Substitutions in an antibody against a Mycolicibacterium phosphopantetheine-binding protein

The starting design is an antibody Fv set against a phosphopantetheine-binding protein from Mycolicibacterium. All structures and binding effects here are computed, not measured.

Target sequence: MRGSEPPRLGSWALAAEPTVAQPVSEPDSSGDAYCPPATLIEQIVASIYAEVLGVDRVGVEESFFDSGGDSISAMRAIAAINAALDVELTVLTLFESPSVRSLAQQLENTPAQ

Starting design: VH: EVKLQQSGAELVKPGASVKLSCTASGFPDLNYFIHWVKQRPGQGLEWIGRILVRFSSTKYDPKFQGKATITVDMYSNIAYLRLTSLTSEDTAVYYCGRVGSEGYIDLWGAGTTVTVSS VL: DIELTQSPSSVPVTLGESVSISCRSSTSLLYSDGYNQLYWFLQRPGQSPQLLIYYASNRFSGVSDRFSGSGSGTDFTLRISRVEAGDFGVYYCLQMLDLPLTFGSGTKLEIK

The two are predicted to dock like this:
């Protein structure tokens, strides 16, 4: 376990309503493969992935789809990212860059508004 | 050394507008939030809103929609708070605060005093 | 809006004493990841706020271990042991769970 990992961001950073809930599960790869978010954009994307997938955390190298995502939840994740960041991604972007890290890199290359 | 430097005090008349600045220096990138907080004389802290600098993405307390506008010039790393239609209720100190990857406000500017006087 | 109620509104304290400050939230601040989105700040006279405690119980870097935060859900406490001259000012709790962000009304710590 990585003791200095920051918690997920609240609704002030995201577009979703606040969730007053118990953690639903440990991440699927809670063993030696977990890689926590390193940048703020990674934290935002990871928080959205975790919320949409119903898990308490998502490592940045894990594919959205290997973590239990499907095309419906992918559409929900993209909508939430667009609302949180005021950007215009399509669901195709998530299919092409399905991990938190790869999607965050796409976002970090987006021109500033 | 990382810091937030706020613009100087403003003395303005009712009905006018004012634009306050908060300059970020020593930050490695554009991936941070700037929050704005109001404090009336002798009173507590009141959150106005925040901007995610990289995307100019804002959220506001509904009580400040129409009163306050938060913008950023990301090339100079200056965040702005514009207040319009000023009244005596807008007399306050306005603080900016930063949130980085840790997810909490860990750095504050020294505040800008706005005095609305006829 | 999430309402934070701080008590007491002020407390006179002699140097070296210990004091507890309460913050009660109108709704649970325990987020789905198991962390409370509750923060404590000190504002000394004439200064901007400074962070003391994040996630209800974690001391911010450089903050004395005389400060400790506790509580979960709706009831939170800041304890200050062996009060020093630099501890006087107003203490605020802040919730960062839901929009709009809201502060408690403040607890003023003053020399007795």
């Amino acid at each position: 376990m990585r003791g200095s990992e920051p918690p997920r961001l609240g609704s002030w950073a995201l577009a979703a309503e606040p969730t007053v809930a118990q953690p639903v599960s440990e991440p699927d790869s809670s063993g030696d493969a977990y890689c926590p978010p390193a940048t703020l954009i990674e934290q935002i994307v990871a928080s959205i992935y975790a919320e949409v997938l119903g898990v308490d955390r998502v490592g940045v190298e894990e594919s959205f789809f290997d973590s239990g995502g499907d095309s419906i939840s992918a559409m929900r994740a993209i909508a939430a990212i667009n609302a949180a960041l005021d950007v215009e991604l399509t669901v195709l972007t998530l299919f092409e860059s399905p991990s938190v890290r790869s999607l965050a890199q796409q976002l970090e290359n987006t021109p500033a508004q | 050394e990382v810091k937030l430097q706020q613009s100087g005090a403003e003395l303005v008349k009712p009905g006018a507008s004012v634009k306050l600045s908060c300059t970020a220096s020593g930050f490695p990138d554009l991936n941070y939030f700037i929050h704005w907080v109001k404090q009336r004389p002798g009173q507590g802290l009141e959150w106005i809103g925040r901007i995610l600098v990289r995307f100019s993405s804002t959220k506001y307390d509904p009580k400040f929609q129409g009163k306050a506008t938060i913008t950023v010039d990301m090339y100079s790393n200056i965040a702005y708070l514009r207040l319009t239609s000023l009244t005596s209720e807008d007399t306050a100190v306005y603080y900016c605060g930063r949130v980085g990857s840790e997810g909490y406000i860990d750095l504050w500017g020294a505040g800008t005093t706005v005095t609305v006087s006829s | 809006d999430i309402e934070l109620t701080q008590s007491p509104s002020s407390v006179p304290v002699t140097l070296g004493e210990s004091v507890s400050i309460s913050c009660r939230s109108s709704t649970s601040l325990l987020y789905s990841d198991g962390y409370n989105q509750l923060y404590w700040f000190l504002q000394r006279p004439g200064q901007s706020p400074q962070l003391l405690i994040y996630y209800a119980s974690n001391r911010f870097s450089g903050v004395s271990d005389r400060f400790s935060g506790s509580g979960s859900g709706t009831d939170f406490t800041l304890r200050i042991s062996r009060v020093e001259a630099g501890d006087f000012g107003v203490y605020y709790c802040l919730q960062m769970l839901d929009l709009p962000l809201t502060f408690g009304s403040g607890t003023k710590l003053e020399i007795k």

Numbering runs sequentially along each chain, not by an antibody scheme. Target W12 sits between the antibody's chains, surrounded by heavy-chain F33, H35 and V99 and light-chain M96 and L101. In CDR-H2, heavy-chain F55 rests on target L85, V87 and L107, and heavy-chain R54 hydrogen-bonds to the backbone of target E108. CDR-L1 lies along the target loop from P7 to G10.

Q: In step 1, does the antibody bind the target better with heavy-chain F33Y and light-chain L101P?

A: Yes, it is predicted to bind better, and this variant becomes the running best. In CDR-H1, tyrosine keeps phenylalanine's contacts with target W12 and L40, though not A13. In CDR-L3, proline takes over leucine's contact with target W12. Heavy-chain R50 and K59 gain hydrogen bonds to the target backbone, while light-chain L97 loses one to target S11. The pair may seat the tryptophan better, but neither substitution can be credited alone.

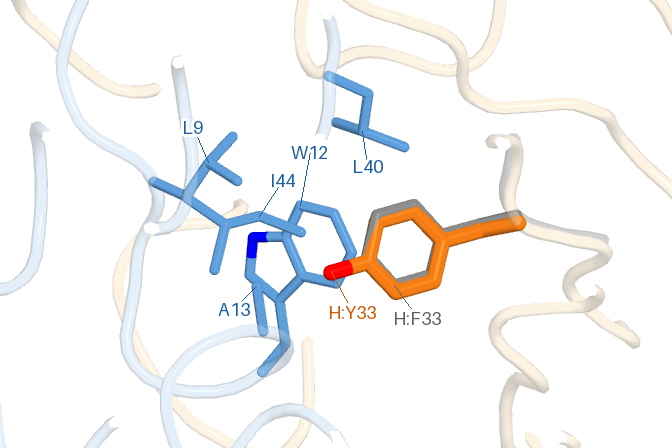
Heavy-chain F33Y, with the old side chain in gray, the new in orange, and target L9, W12, A13, L40 and I44 in blue. Dashes in these pictures mark polar contacts in a single prediction; the description keeps to bonds found in a majority of the models.

Q: What's the binding verdict on step 2, light-chain M96E?

A: Unfavorable: predicted binding is far weaker, so the running best stands. This CDR-L3 methionine lies against target W12 and hydrogen-bonds to it through its own backbone. With glutamate, no reliable binding pose emerges. Burying a charge beside the tryptophan is probably costly.

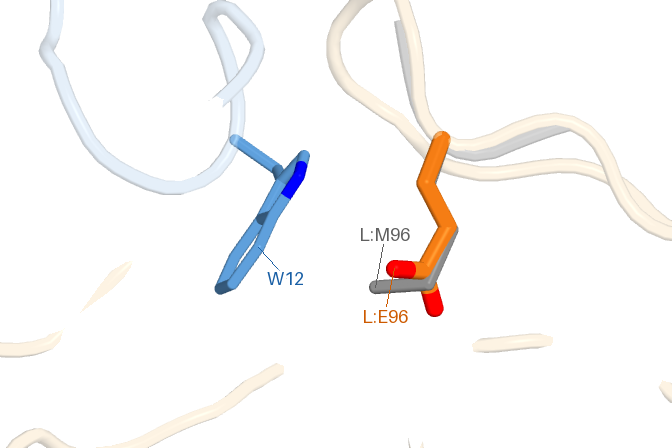
Light-chain M96E, laid onto the earlier design's pose beside target W12.

Q: Is the step 3 variant, heavy-chain S101D, worth pursuing for binding?

A: Yes, it is expected to bind better and becomes the running best. The CDR-H3 serine simply touches target L40. Aspartate meets target T39 and hydrogen-bonds to the L40 backbone, while its own backbone bonds to target Q43. L40 begins a helix, where exposed backbone NH groups plausibly welcome a negative side chain.

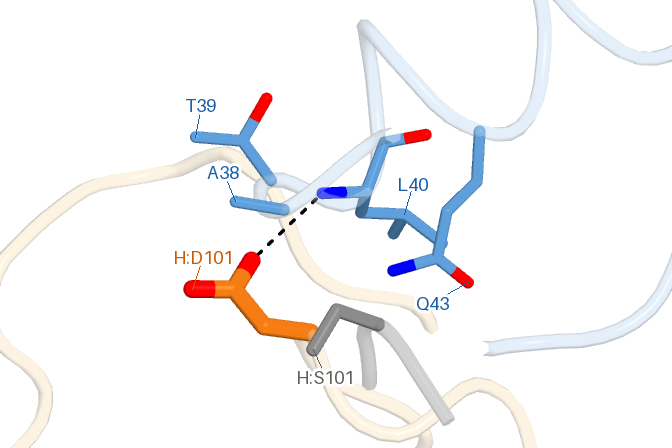
Heavy-chain S101D with target A38, T39, L40 and Q43.

Q: Does light-chain M96L improve binding in step 4?

A: No, modelled binding is far worse, and methionine stays. Leucine holds neither of methionine's interactions with target W12 and finds no other stable contact. The antibody shifts, and heavy-chain Y33 and R50 also let go of W12. Hydrophobicity alone seems insufficient here; methionine's long, unbranched shape may matter too.

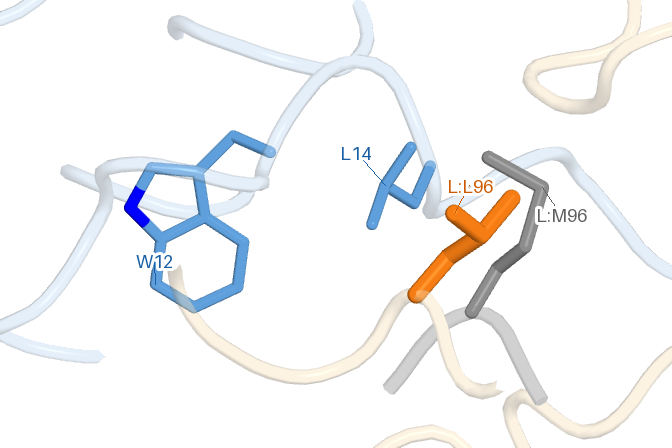
Light-chain M96L with target W12 and L14.

Q: What's the verdict on step 5, heavy-chain R54N with light-chain D33E?

A: Unfavorable: computed binding is much weaker, and neither is kept. In the running best, the arginine hydrogen-bonds to the backbone of target E108 and T110. The CDR-L1 aspartate touches target P7 and R8 and bonds to the R8 backbone. The variant cannot be placed with confidence. Asparagine may lack the reach, or glutamate may be too long, but their effects cannot be separated.

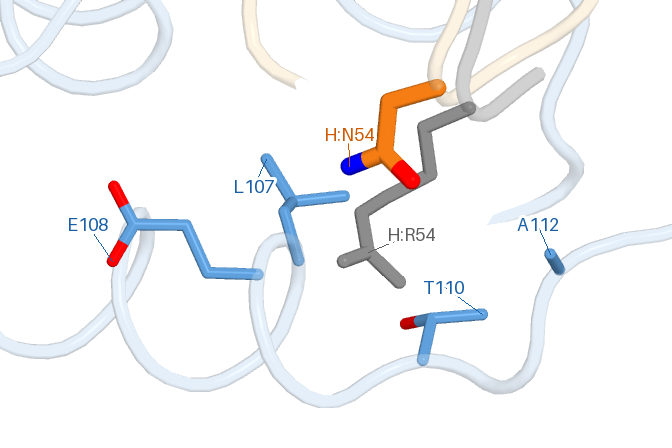
Heavy-chain R54N, laid onto the earlier design's pose near target L107, E108, T110 and A112.

Q: Is step 6, light-chain Q37L with light-chain L99F, worth pursuing?

A: Yes, predicted binding improves, and both join the running best. In CDR-L1, leucine trades glutamine's hydrogen bond to the target R8 backbone for packing against that residue. In CDR-L3, phenylalanine keeps the old leucine's backbone bond to target S11 and its contacts with S11 and W12. The pose shifts, with heavy-chain N31 moving from target I41 to E108. More nonpolar surface against R8 and W12 may help, though each substitution's share is unknown.

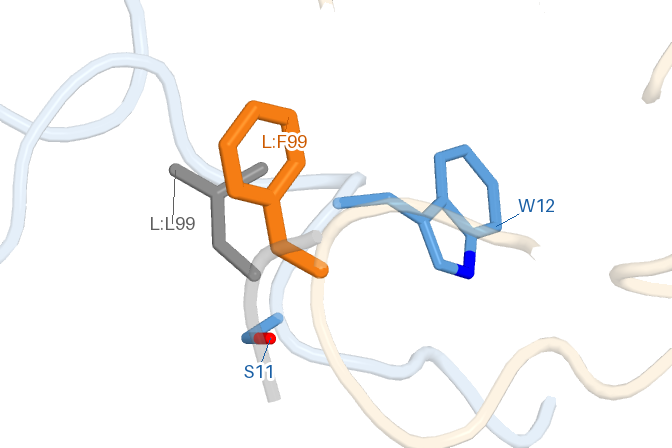
Light-chain L99F with target S11 and W12.

Q: In step 7, does the antibody bind better with heavy-chain G100A and E102R?

A: No, it is predicted to bind far worse, so both are dropped. Before and after, these CDR-H3 positions only graze target L40 and P7, respectively, so their direct contacts do not explain the result. Losing glycine's flexibility or reversing a charge might disturb the loop.

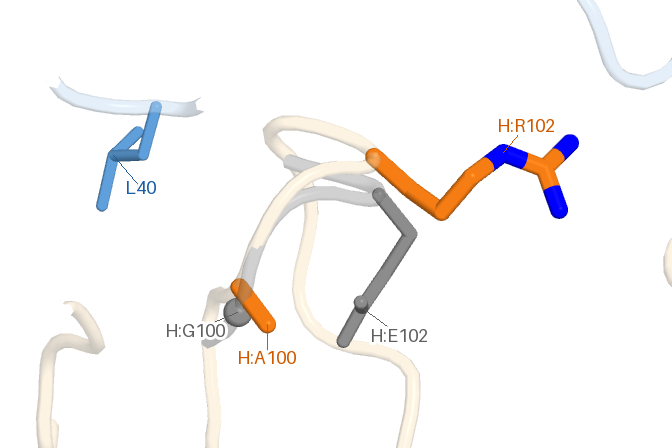
Heavy-chain G100A and E102R with target L40.

Q: What's the binding verdict on step 8, heavy-chain R54Y?

A: Unfavorable: expected binding is far weaker, and arginine stays. Tyrosine keeps the hydrogen bond to the target T110 backbone and lies against T110 and P111, but loses the bond to the target E108 backbone, as does heavy-chain N31. A flexible, positive arginine probably suits the backbone carbonyls at this helix end better than a ring does.

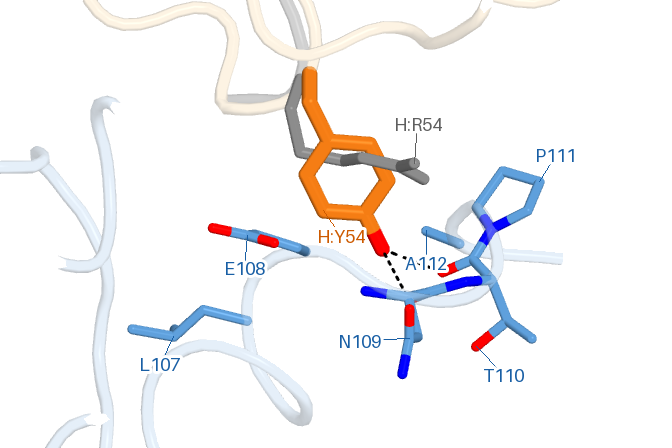
Heavy-chain R54Y with target residues L107 through A112.

Q: Is the step 9 variant, heavy-chain F55W, worth pursuing?

A: No, its modelled binding is much worse, and it is set aside. Tryptophan retains phenylalanine's contacts with target L85, V87 and L107 and adds I41. No lost contact accounts for the decline; the larger ring may fit this hydrophobic patch awkwardly.

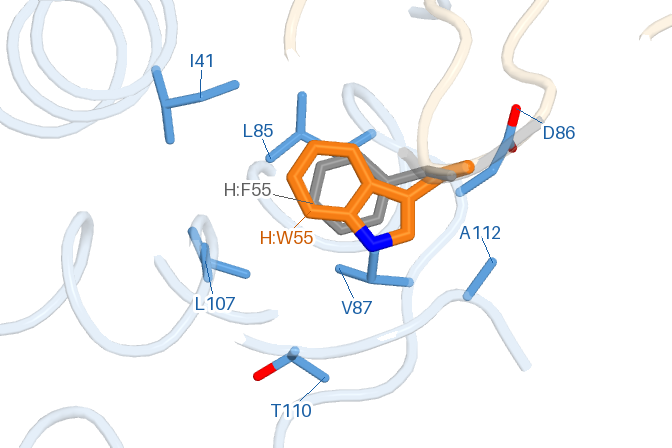
Heavy-chain F55W with target residues including I41, L85, V87 and L107.

Q: Does the antibody bind better with light-chain P101V in step 10?

A: No, predicted binding is far worse, so proline remains. Both side chains touch target W12, but contacts elsewhere rearrange, with heavy-chain N31 leaving target E108 for I41. Proline's constrained backbone may shape CDR-L3 in a way valine cannot.

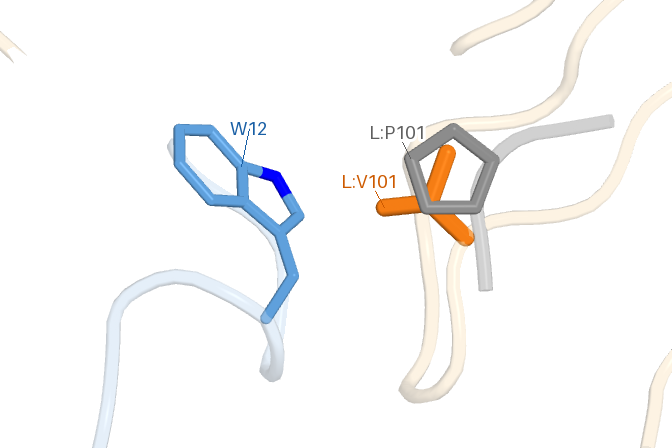
Light-chain P101V with target W12.

Q: What's the verdict on step 11, heavy-chain F55T with light-chain L97F?

A: Unfavorable: computed binding is far weaker, and neither is carried forward. In the running best, heavy-chain F55 covers the hydrophobic patch and light-chain L97 bonds backbone to backbone with target S11. The variant has no dependable pose. Threonine may be too small and polar for the patch, though added bulk in CDR-L3 could also contribute.

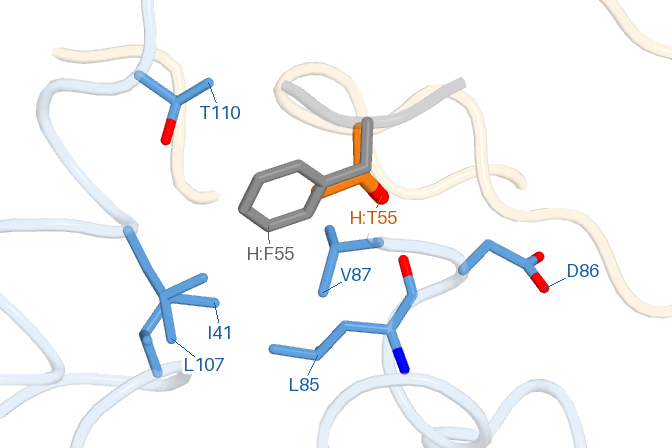
Heavy-chain F55T, laid onto the earlier design's pose near target I41, L85, V87 and L107.

Q: Is step 12, heavy-chain G103L with light-chain Y35W, worth pursuing?

A: No, it is expected to bind worse, and the running best holds. Where the CDR-H3 glycine only brushes the target, leucine presses against L9 and Q43. In CDR-L1, tryptophan keeps tyrosine's contact with target R8 and adds a hydrogen bond to target E5. Heavy-chain N31 and Y33 lose bonds to the target backbone. Accommodating the larger residues may cost more than their contacts return.

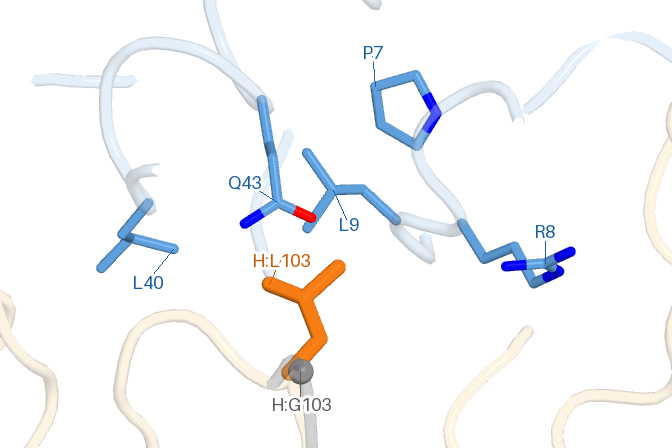
Heavy-chain G103L with target P7, R8, L9, L40 and Q43.

Q: In step 13, is binding better with heavy-chain F55D and light-chain P101S?

A: No, it is predicted to be far worse, and both are discarded. The phenylalanine on target L85, V87 and L107 and the proline on target W12 give way to polar residues, and the variant's placement is uncertain. Either could spoil a nonpolar contact, and serine may also loosen its loop.

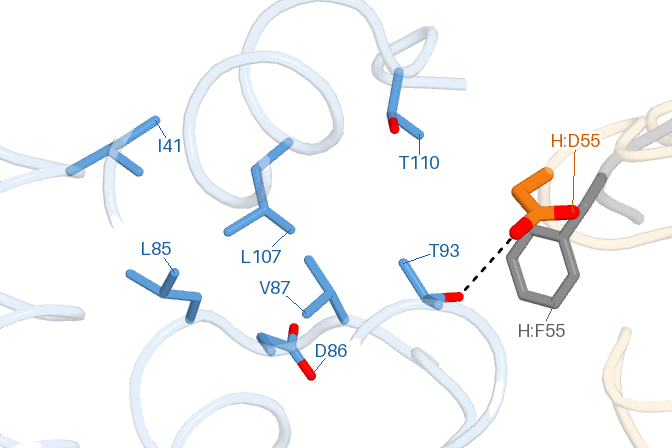
Heavy-chain F55D, laid onto the earlier design's pose near target L85, D86, V87 and L107.

Q: What's the binding verdict on step 14, light-chain D98S?

A: Indifferent: predicted binding shows no real change, so the running best keeps aspartate. Either CDR-L3 residue only skims target S11. Heavy-chain Y33 and R50 lose their bonds to the target A13 backbone while heavy-chain S57 gains contacts with target A84 and L85, suggesting that such exchanges can balance out.

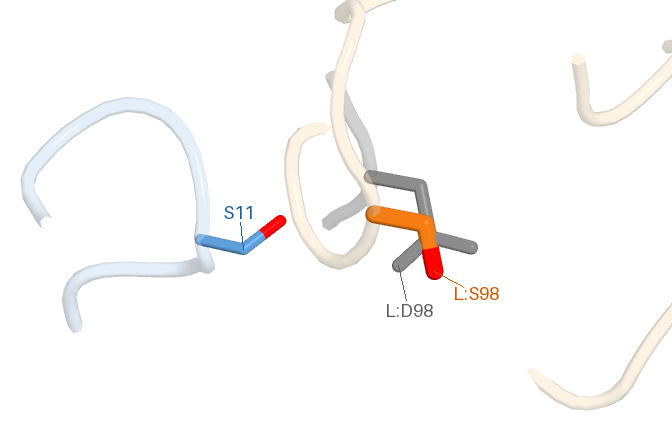
Light-chain D98S with target S11.

The overall best is the step 6 design, carrying heavy-chain F33Y and S101D and light-chain Q37L, L99F and L101P. It is predicted to bind far better than the start, with a confidently modelled interface.

Final design: VH: EVKLQQSGAELVKPGASVKLSCTASGFPDLNYYIHWVKQRPGQGLEWIGRILVRFSSTKYDPKFQGKATITVDMYSNIAYLRLTSLTSEDTAVYYCGRVGDEGYIDLWGAGTTVTVSS VL: DIELTQSPSSVPVTLGESVSISCRSSTSLLYSDGYNLLYWFLQRPGQSPQLLIYYASNRFSGVSDRFSGSGSGTDFTLRISRVEAGDFGVYYCLQMLDFPPTFGSGTKLEIK

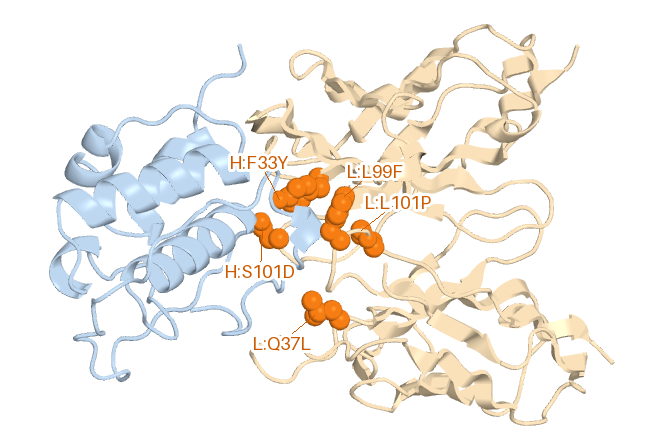
The whole final complex, with the target in pale blue, the antibody in pale orange, and side chains that differ from the start as orange spheres.

Against this target, the predictions favor a snug, largely nonpolar enclosure for target W12, built from heavy-chain Y33, H35 and V99 and light-chain M96, F99 and P101. Single substitutions support the methionine and proline, while the tyrosine and phenylalanine are tested only in pairs. The same caveat applies to light-chain L37, which joins light-chain Y31, Y35 and Y55 around target R8, where light-chain D33 makes a salt bridge.

On the heavy chain, the predictions favor phenylalanine at 55 for the target's hydrophobic patch, arginine at 54 for the backbone of target E108 and T110, and aspartate at 101 for the helix starting at target L40. They argue against polar replacements at the nonpolar contacts and suggest caution about enlarging the CDR-H3 glycines, though that evidence comes mostly from paired substitutions. Even conservative swaps, such as light-chain M96L or heavy-chain F55W, are predicted to cost a great deal.